# Shaping a nanobody against a PepSY domain

The surface our nanobody covers is built mostly from strands, with a short loop between them. It offers a hydrophobic patch of leucine and valine, flanked by positively charged arginine and lysine. The target is a PepSY domain-containing protein from Gammaproteobacteria.

Target sequence: MKTLIKYLCIVFLLMVSRNIYAAPVNISQQQAASIAQQVNAGRVLGVKRKGDTYQVKILLGNGEVKIIQVDVSSGKIK

Starting nanobody: QVQLVESGGGLVQAGGSLRLSCTASGYILGVDFEAWYRQAPGKERELVAAIFSDGGAMYADSVKGRFTISRDNTKNTVSLQMDSLKPEDTAVYYCNAFRYSPDDDDDESFWGQGTQVTVSS

In silico complex, binder last:
């Protein structure tokens, strides 16, 4: 009885420990689109990932289609 | 090959109306927007109106409330209704269709040859 409880607690702690450490999470494509729109008002046409950046295409109000590069890890516009 | 053909341009007096039409001659699958641009002599080409795949529209401030973009998917036709025309609306109007390509760098942009709109005072 007591020995089984110890093993269940250890297994539970190991499962919890795995979930406590969260690696930094990359920003999502939707977050990248929102970030790009904050500095360039327009309509987002699409997002694709190229390595460590998101390529966000926007139709601007002046009719230009522009690519905004957003860093995948930091969200900074390059 | 996809070709865009504009029609409906011409000469009209200020305050008048015109309706431009743009018809695609082939299939354009996955188009993200269709638009009308215009270019007056000595000026840069500017967006007039765009209609998106979800049916939303975007207008230049100079034409809001006067122009209406619409799409008929059964006829591959995009139209621009132009009301309360002003001399400053005088330009060549170009139809455009744009397809974003998420898998490569080759976005596709299709342009018509343009139709002249002249608004006399």
């Amino acid at each position: 009885m007591k020995t089984l409880i110890k093993y269940l607690c250890i297994v539970f702690l190991l499962m919890v420990s795995r979930n406590i450490y969260a690696a930094p999470v990359n920003i999502s494509q939707q977050q990248a689109a929102s970030i790009a729109q904050q500095v360039n008002a327009g309509r987002v046409l699409g997002v694709k990932r190229k390595g460590d950046t998101y390529q966000v295409k926007i139709l601007l109000g002046n009719g230009e289609v522009k690519i905004i590069q957003v860093d995948v890890s930091s969200g900074k516009i390059k | 090959q996809v070709q865009l053909v504009e029609s409906g341009g011409g000469l009209v007096q200020a305050g008048g109306s015109l309706r431009l039409s743009c018809t695609a001659s082939g299939y354009i699958l996955g188009v993200d927007f269709e638009a009308w641009y215009r270019q007056a002599p000595g000026k840069e080409r500017e967006l007039v109106a765009a209609i998106f795949s979800d049916g939303g529209a975007m207008y230049a401030d100079s034409v809001k409330g006067r122009f209406t973009i619409s799409r008929d998917n059964t006829k591959n036709t995009v139209s621009l209704q132009m009301d309360s025309l002003k001399p400053e609306d005088t330009a060549v109007y170009y139809c455009n269709a744009f397809r974003y390509s998420p898998d490569d760098d080759d976005d596709e942009s299709f342009w018509g040859q343009g139709t002249q709109v002249t608004v006399s005072s």

Every structure here is modelled, and every verdict on binding is a prediction drawn from the modelled interface, not a measurement. Numbering runs sequentially along each chain, without an antibody scheme. All mutations are in the nanobody, and each step is compared with the baseline, the best design so far.

## Step 1: S101K, D105E

In CDR3, S101 has no steady contact, while D105 forms salt bridges with target K48 and K50. What do a lysine and a longer acid do here?

Result: The pair is predicted to be neutral, and the baseline stays. Neither new residue holds a contact, which suggests those salt bridges are dispensable.

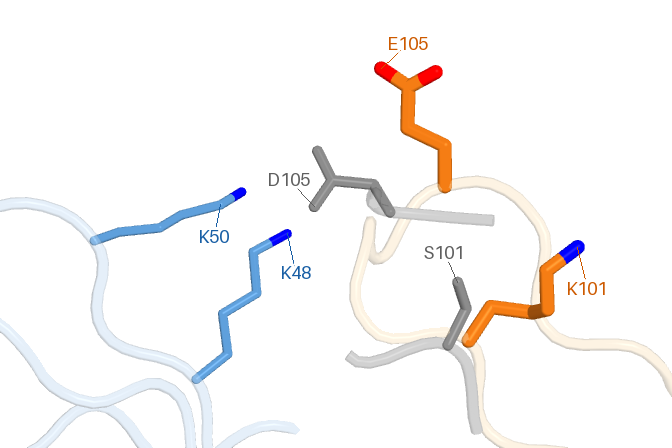
D105E and S101K near target K48 and K50, with old side chains gray, new ones orange and target residues blue. Each close-up shows one of several predicted models, with close polar atoms joined by dashes; the description keeps to bonds found in a majority of the models.

## Step 2: F98L, D105H

F98 in CDR3 rests against target L45 and V65, and D105 pairs with the target lysines. Can leucine and histidine stand in?

Result: Computed binding goes down, and the variant is dropped. Its placement is uncertain. Leucine may cover the hydrophobic patch less fully, but histidine could also be responsible.

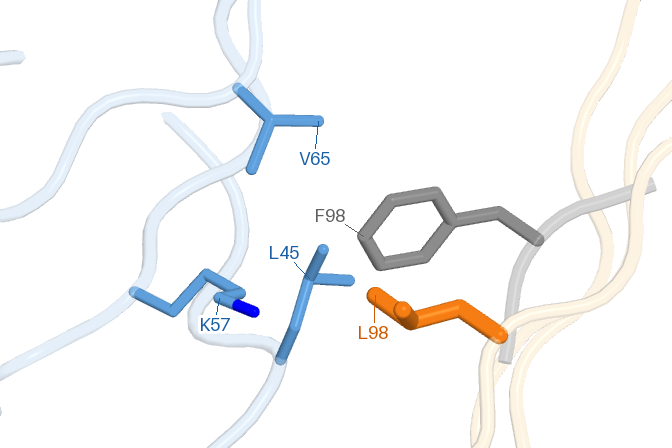
F98L with target L45, K57 and V65.

## Step 3: D32N, P102I, D106R

D32 in CDR1 grazes target L45. In CDR3, P102 grazes target K48 and D106 has no steady partner. What follows from changing all three?

Result: The set is predicted to be beneficial and becomes the baseline. I102 lies against target K48 and makes a backbone hydrogen bond to it, replacing one from binder D104. N32 still only grazes, and R106 stays free. Position 102 is the plausible source of the gain, though it is not isolated.

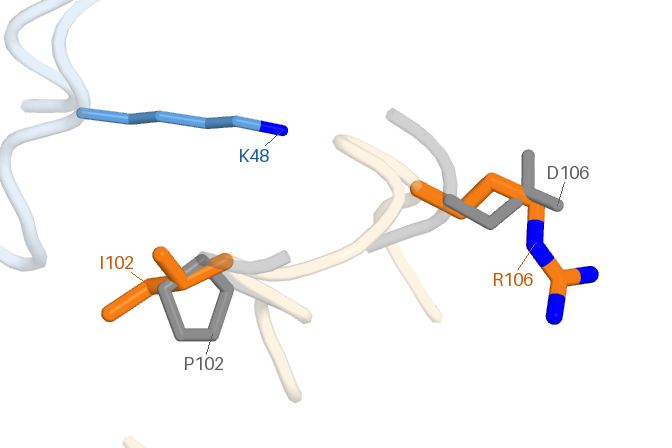
P102I and D106R with target K48.

## Step 4: D103Q, D107Q

In CDR3, D103 has no steady contact, whereas D107 leans on target K57 and forms a salt bridge. Does removing both charges matter?

Result: Computed binding is essentially unchanged, so the baseline stands. Q107 hydrogen-bonds to target K57 and binder I102 gains contact with target G46 and V47, perhaps making up for the lost bridge.

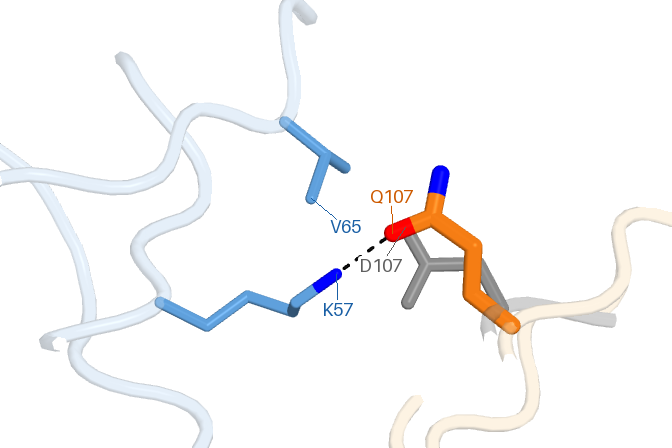
D107Q with target K57 and V65.

## Step 5: F52N, D54Y, D107E

In CDR2, F52 covers target R43, L45 and L59, and D54 pairs with R43. D107 bridges to target K57. How does this exchange fare?

Result: The variant is far less likely to bind, by the model, and is discarded. No reliable pose emerges. Losing both ring and charge beside target R43 is a likely cause.

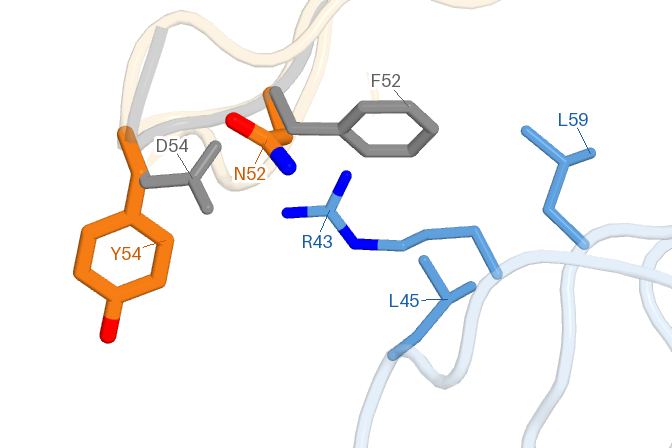
F52N and D54Y laid onto the earlier design's pose, with target R43, L45 and L59.

## Step 6: Y100W, D103E

Y100 in CDR3 now touches only target K57, and D103 has no steady partner. What happens with a larger ring and a longer acid?

Result: The mutations are expected to enhance affinity, and both are carried forward. W100 spreads over target G46, V47, K48, Q55 and K57, while E103 stays free. Binder N32 also settles against target L45 and hydrogen-bonds to its backbone. The broad indole probably suits the flat space over glycine and the lysines' hydrocarbon stems.

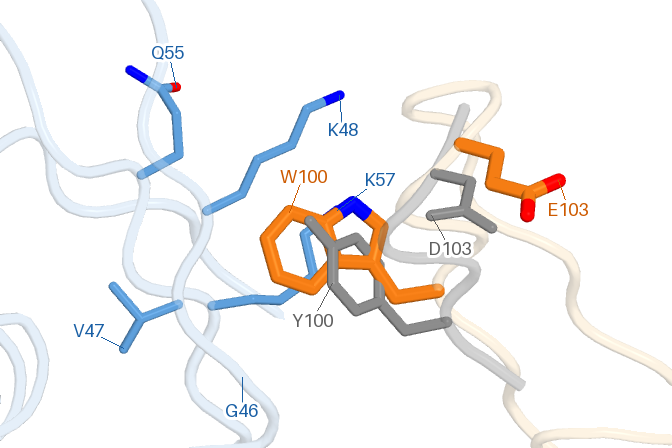
Y100W and D103E with target G46, V47, K48, Q55 and K57.

## Step 7: F52D, G56N, I102L

F52 sits on target R43, L45 and L59, its CDR2 neighbor G56 brushes R43, and I102 holds target K48. Will an acid near the arginine serve?

Result: The set is predicted to be strongly deleterious and is not kept. The model cannot place it with confidence. Aspartate probably suits the leucines poorly, though the other mutations may contribute.

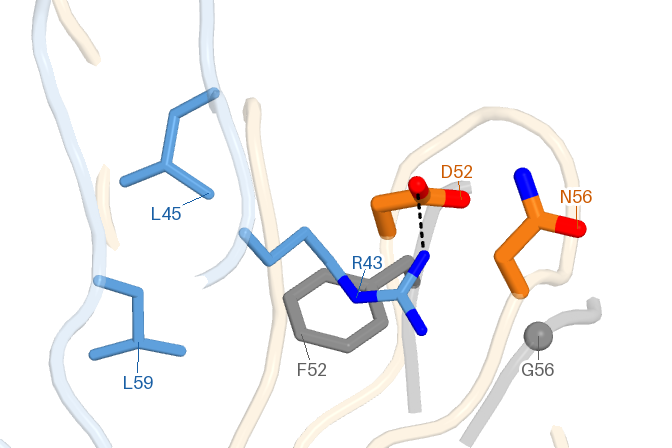
F52D and G56N with target R43, L45 and L59.

## Step 8: S101D, S109N

Neither of these CDR3 serines has a steady target contact. Can replacing them make a difference?

Result: Computed binding goes up, giving a new baseline. Neither new residue contacts the target steadily, and binder D105 even loses its bridge to target K50. The contacts do not explain the gain.

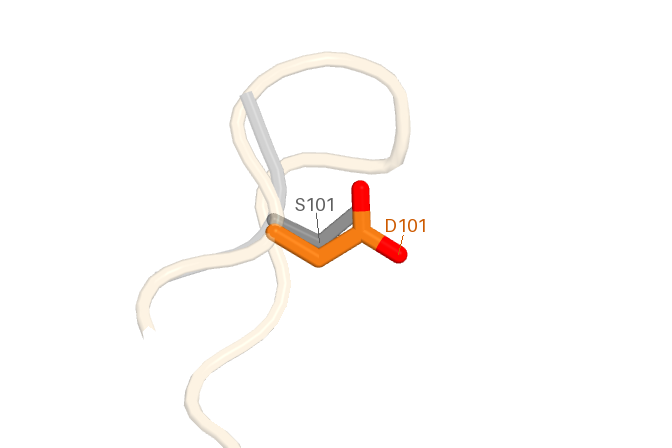
S101D, with no target residue close enough to be drawn.

## Step 9: W100Y, I102P

W100 spans target G46, V47, K48 and K57, and I102 lies against K48. What if both revert to their starting residues?

Result: The reversal is expected to reduce affinity, so the baseline holds. Y100 reaches only target G46 and K57. P102 retains the backbone hydrogen bond but loses the packing on target K48, suggesting that side-chain coverage matters here.

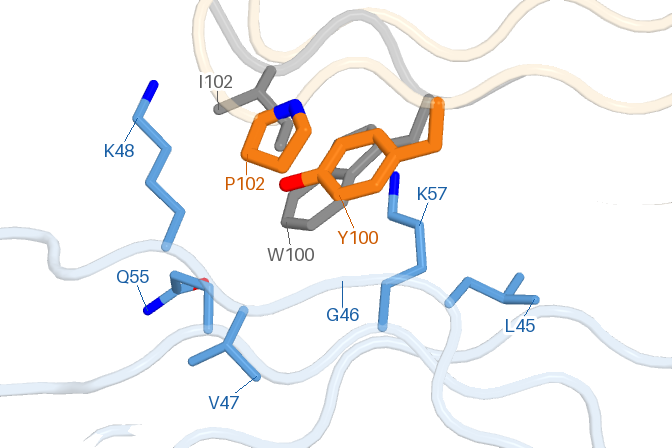
W100Y and I102P with target L45, G46, V47, K48, Q55 and K57.

## Step 10: A50M, F52E, M58F

All three CDR2 residues meet target L59, A50 only lightly, and F52 also covers target R43 and L45. Can added bulk nearby substitute for the ring at 52?

Result: Computed binding falls sharply, and the variant is set aside. With no dependable pose, we can only suspect crowding or a charge against the leucines.

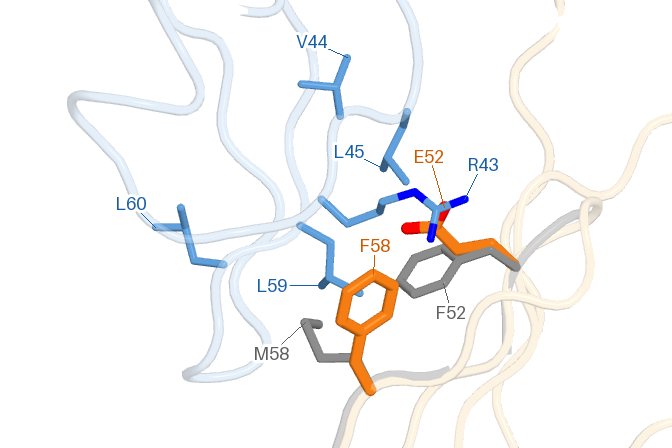
F52E and M58F laid onto the earlier design's pose, with target R43, V44, L45, L59 and L60.

## Step 11: F98Y, W100Y

F98 contacts target L45 and V65, while W100 covers target G46 to K48 and K57. How do two tyrosines compare?

Result: They are expected to reduce affinity greatly, and neither is kept. Y98 retains its partners, but Y100 touches only target K57, and binder N32 loses its packing on target L45. Reduced coverage probably hurts, as may a hydroxyl on the hydrophobic patch.

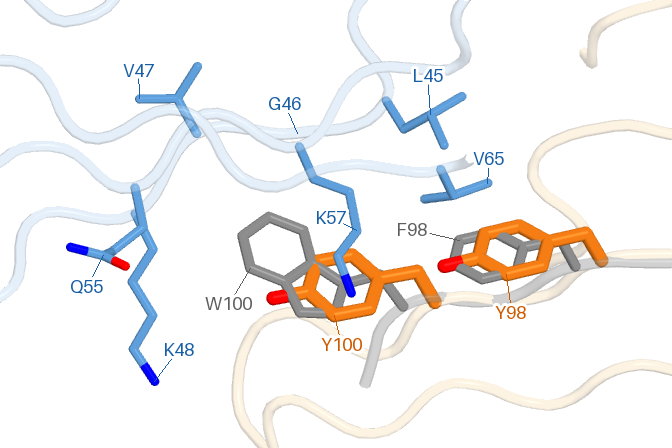
W100Y and F98Y with target L45, G46, V47, K48, Q55, K57 and V65.

## Step 12: F33E, F52I, D54Y

F33 in CDR1 lies on target L45, L59 and V65, F52 shares those leucines, and D54 pairs with target R43. What comes of replacing them together?

Result: By the model, this variant is much less likely to bind, and the baseline remains. Its pose is unresolved. Glutamate amid hydrophobic residues is one plausible culprit.

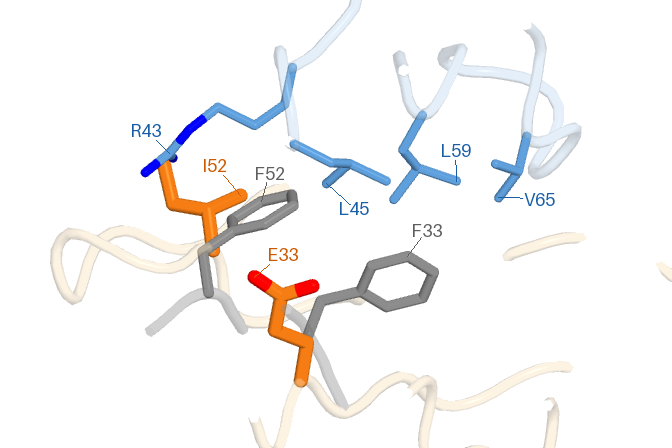
F33E and F52I laid onto the earlier design's pose, with target R43, L45, L59 and V65.

## Step 13: F52V, F98L

These phenylalanines share target L45, with F52 also on target R43 and L59, and F98 on V65. Are smaller hydrophobic residues enough?

Result: The pair is predicted to be strongly deleterious and is dropped. No trustworthy pose is found. Since both replacements are nonpolar, size and shape seem to matter too.

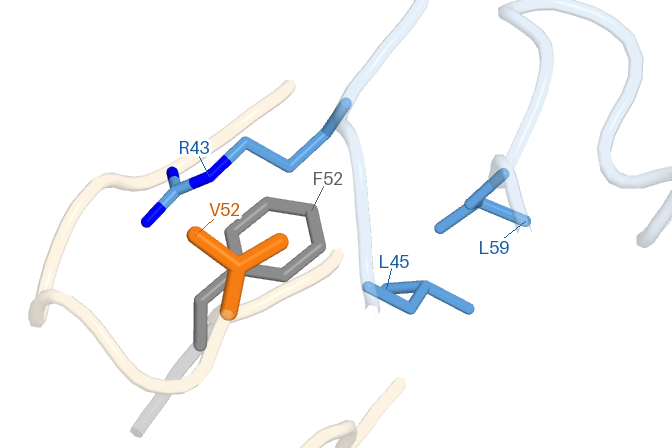
F52V laid onto the earlier design's pose, with target R43, L45 and L59.

## Step 14: A50T, D105H

A50 brushes target L59, and D105 now only skims target K48 and I67. How sensitive are such light contacts?

Result: Computed binding drops steeply, with no settled pose, and the baseline stays. The old contacts do not explain this. D105H also appeared in step 2, but is never tested alone.

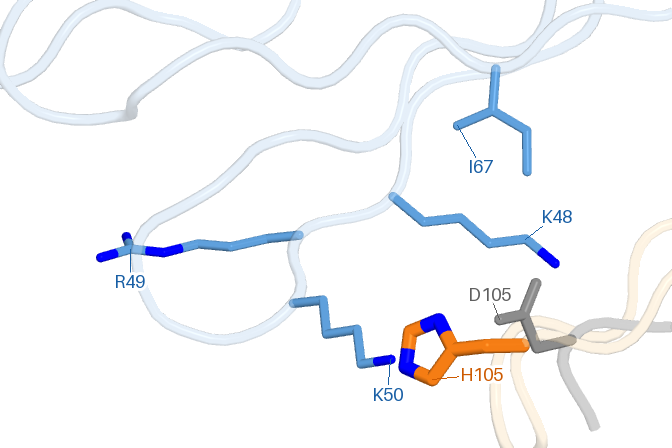
D105H with target K48, R49, K50 and I67.

## Step 15: V31L, M58R, E108Y

V31 in CDR1 and E108 in CDR3 have no steady partners, while M58 rests on target L59. What does this trio change?

Result: It is less likely to bind, by the model, and is not adopted. R58 leaves target L59 and merely grazes G42 and R43, while L31 and Y108 stay free. Trading hydrophobic contact for a positive charge near arginine may explain the decline.

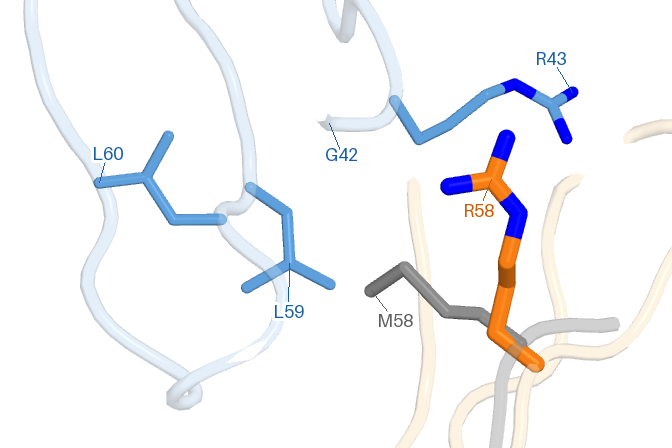
M58R with target G42, R43, L59 and L60.

## Step 16: F52P, D54N, W100E

F52 and D54 engage target R43, F52 also covers the leucines, and W100 lies over target K48 and K57. Can glutamate use those lysines instead?

Result: The set is expected to reduce affinity severely and is discarded. Its placement is uncertain, probably because both rings and a salt bridge go at once.

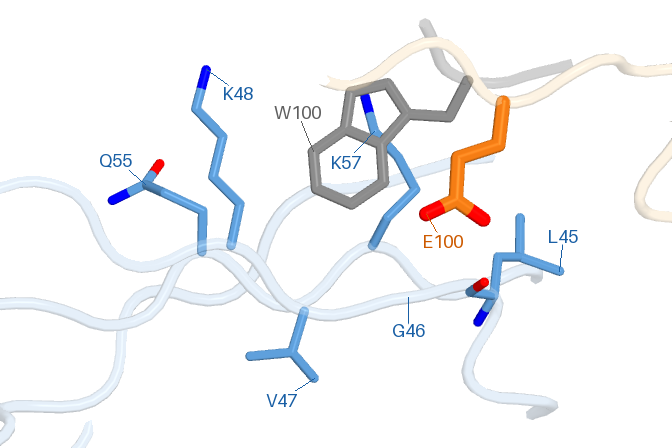
W100E laid onto the earlier design's pose, with target L45, G46, V47, K48, Q55 and K57.

## What this target wants

The best design is the step 8 baseline, carrying D32N, Y100W, S101D, P102I, D103E, D106R and S109N. It has a confidently modelled interface and is predicted to bind far better than the start.

Final nanobody: QVQLVESGGGLVQAGGSLRLSCTASGYILGVNFEAWYRQAPGKERELVAAIFSDGGAMYADSVKGRFTISRDNTKNTVSLQMDSLKPEDTAVYYCNAFRWDIEDDRDENFWGQGTQVTVSS

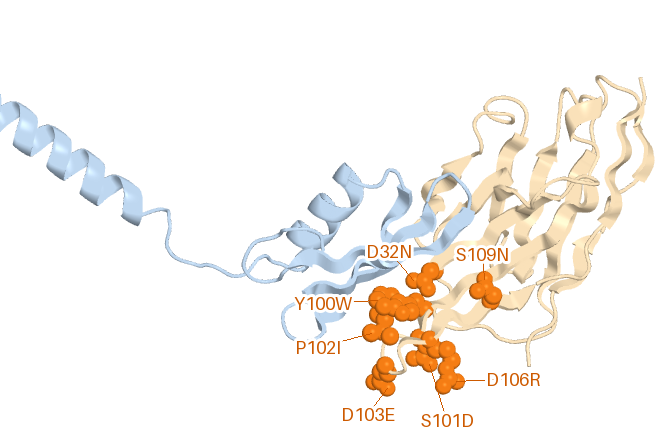
The final complex, with the target pale blue, the binder pale orange and side chains that differ from the start as orange spheres.

The predictions favor phenylalanines at binder positions 33, 52 and 98 over target L45, L59 and V65, supported by M58. They favor tryptophan at 100 and isoleucine at 102 along the target strand around K48. Binder N32 and framework Y37 hydrogen-bond to the target backbone at L45 and G63, and binder L47 also rests on G63. Acids at 54 and 107 meet target R43 and K57, although glutamine appears tolerable at 107.

The predictions argue against shrinking those rings or placing charges on the hydrophobic patch, and advise caution with histidine at 105. Every mutation came in company, so each individual preference remains an inference.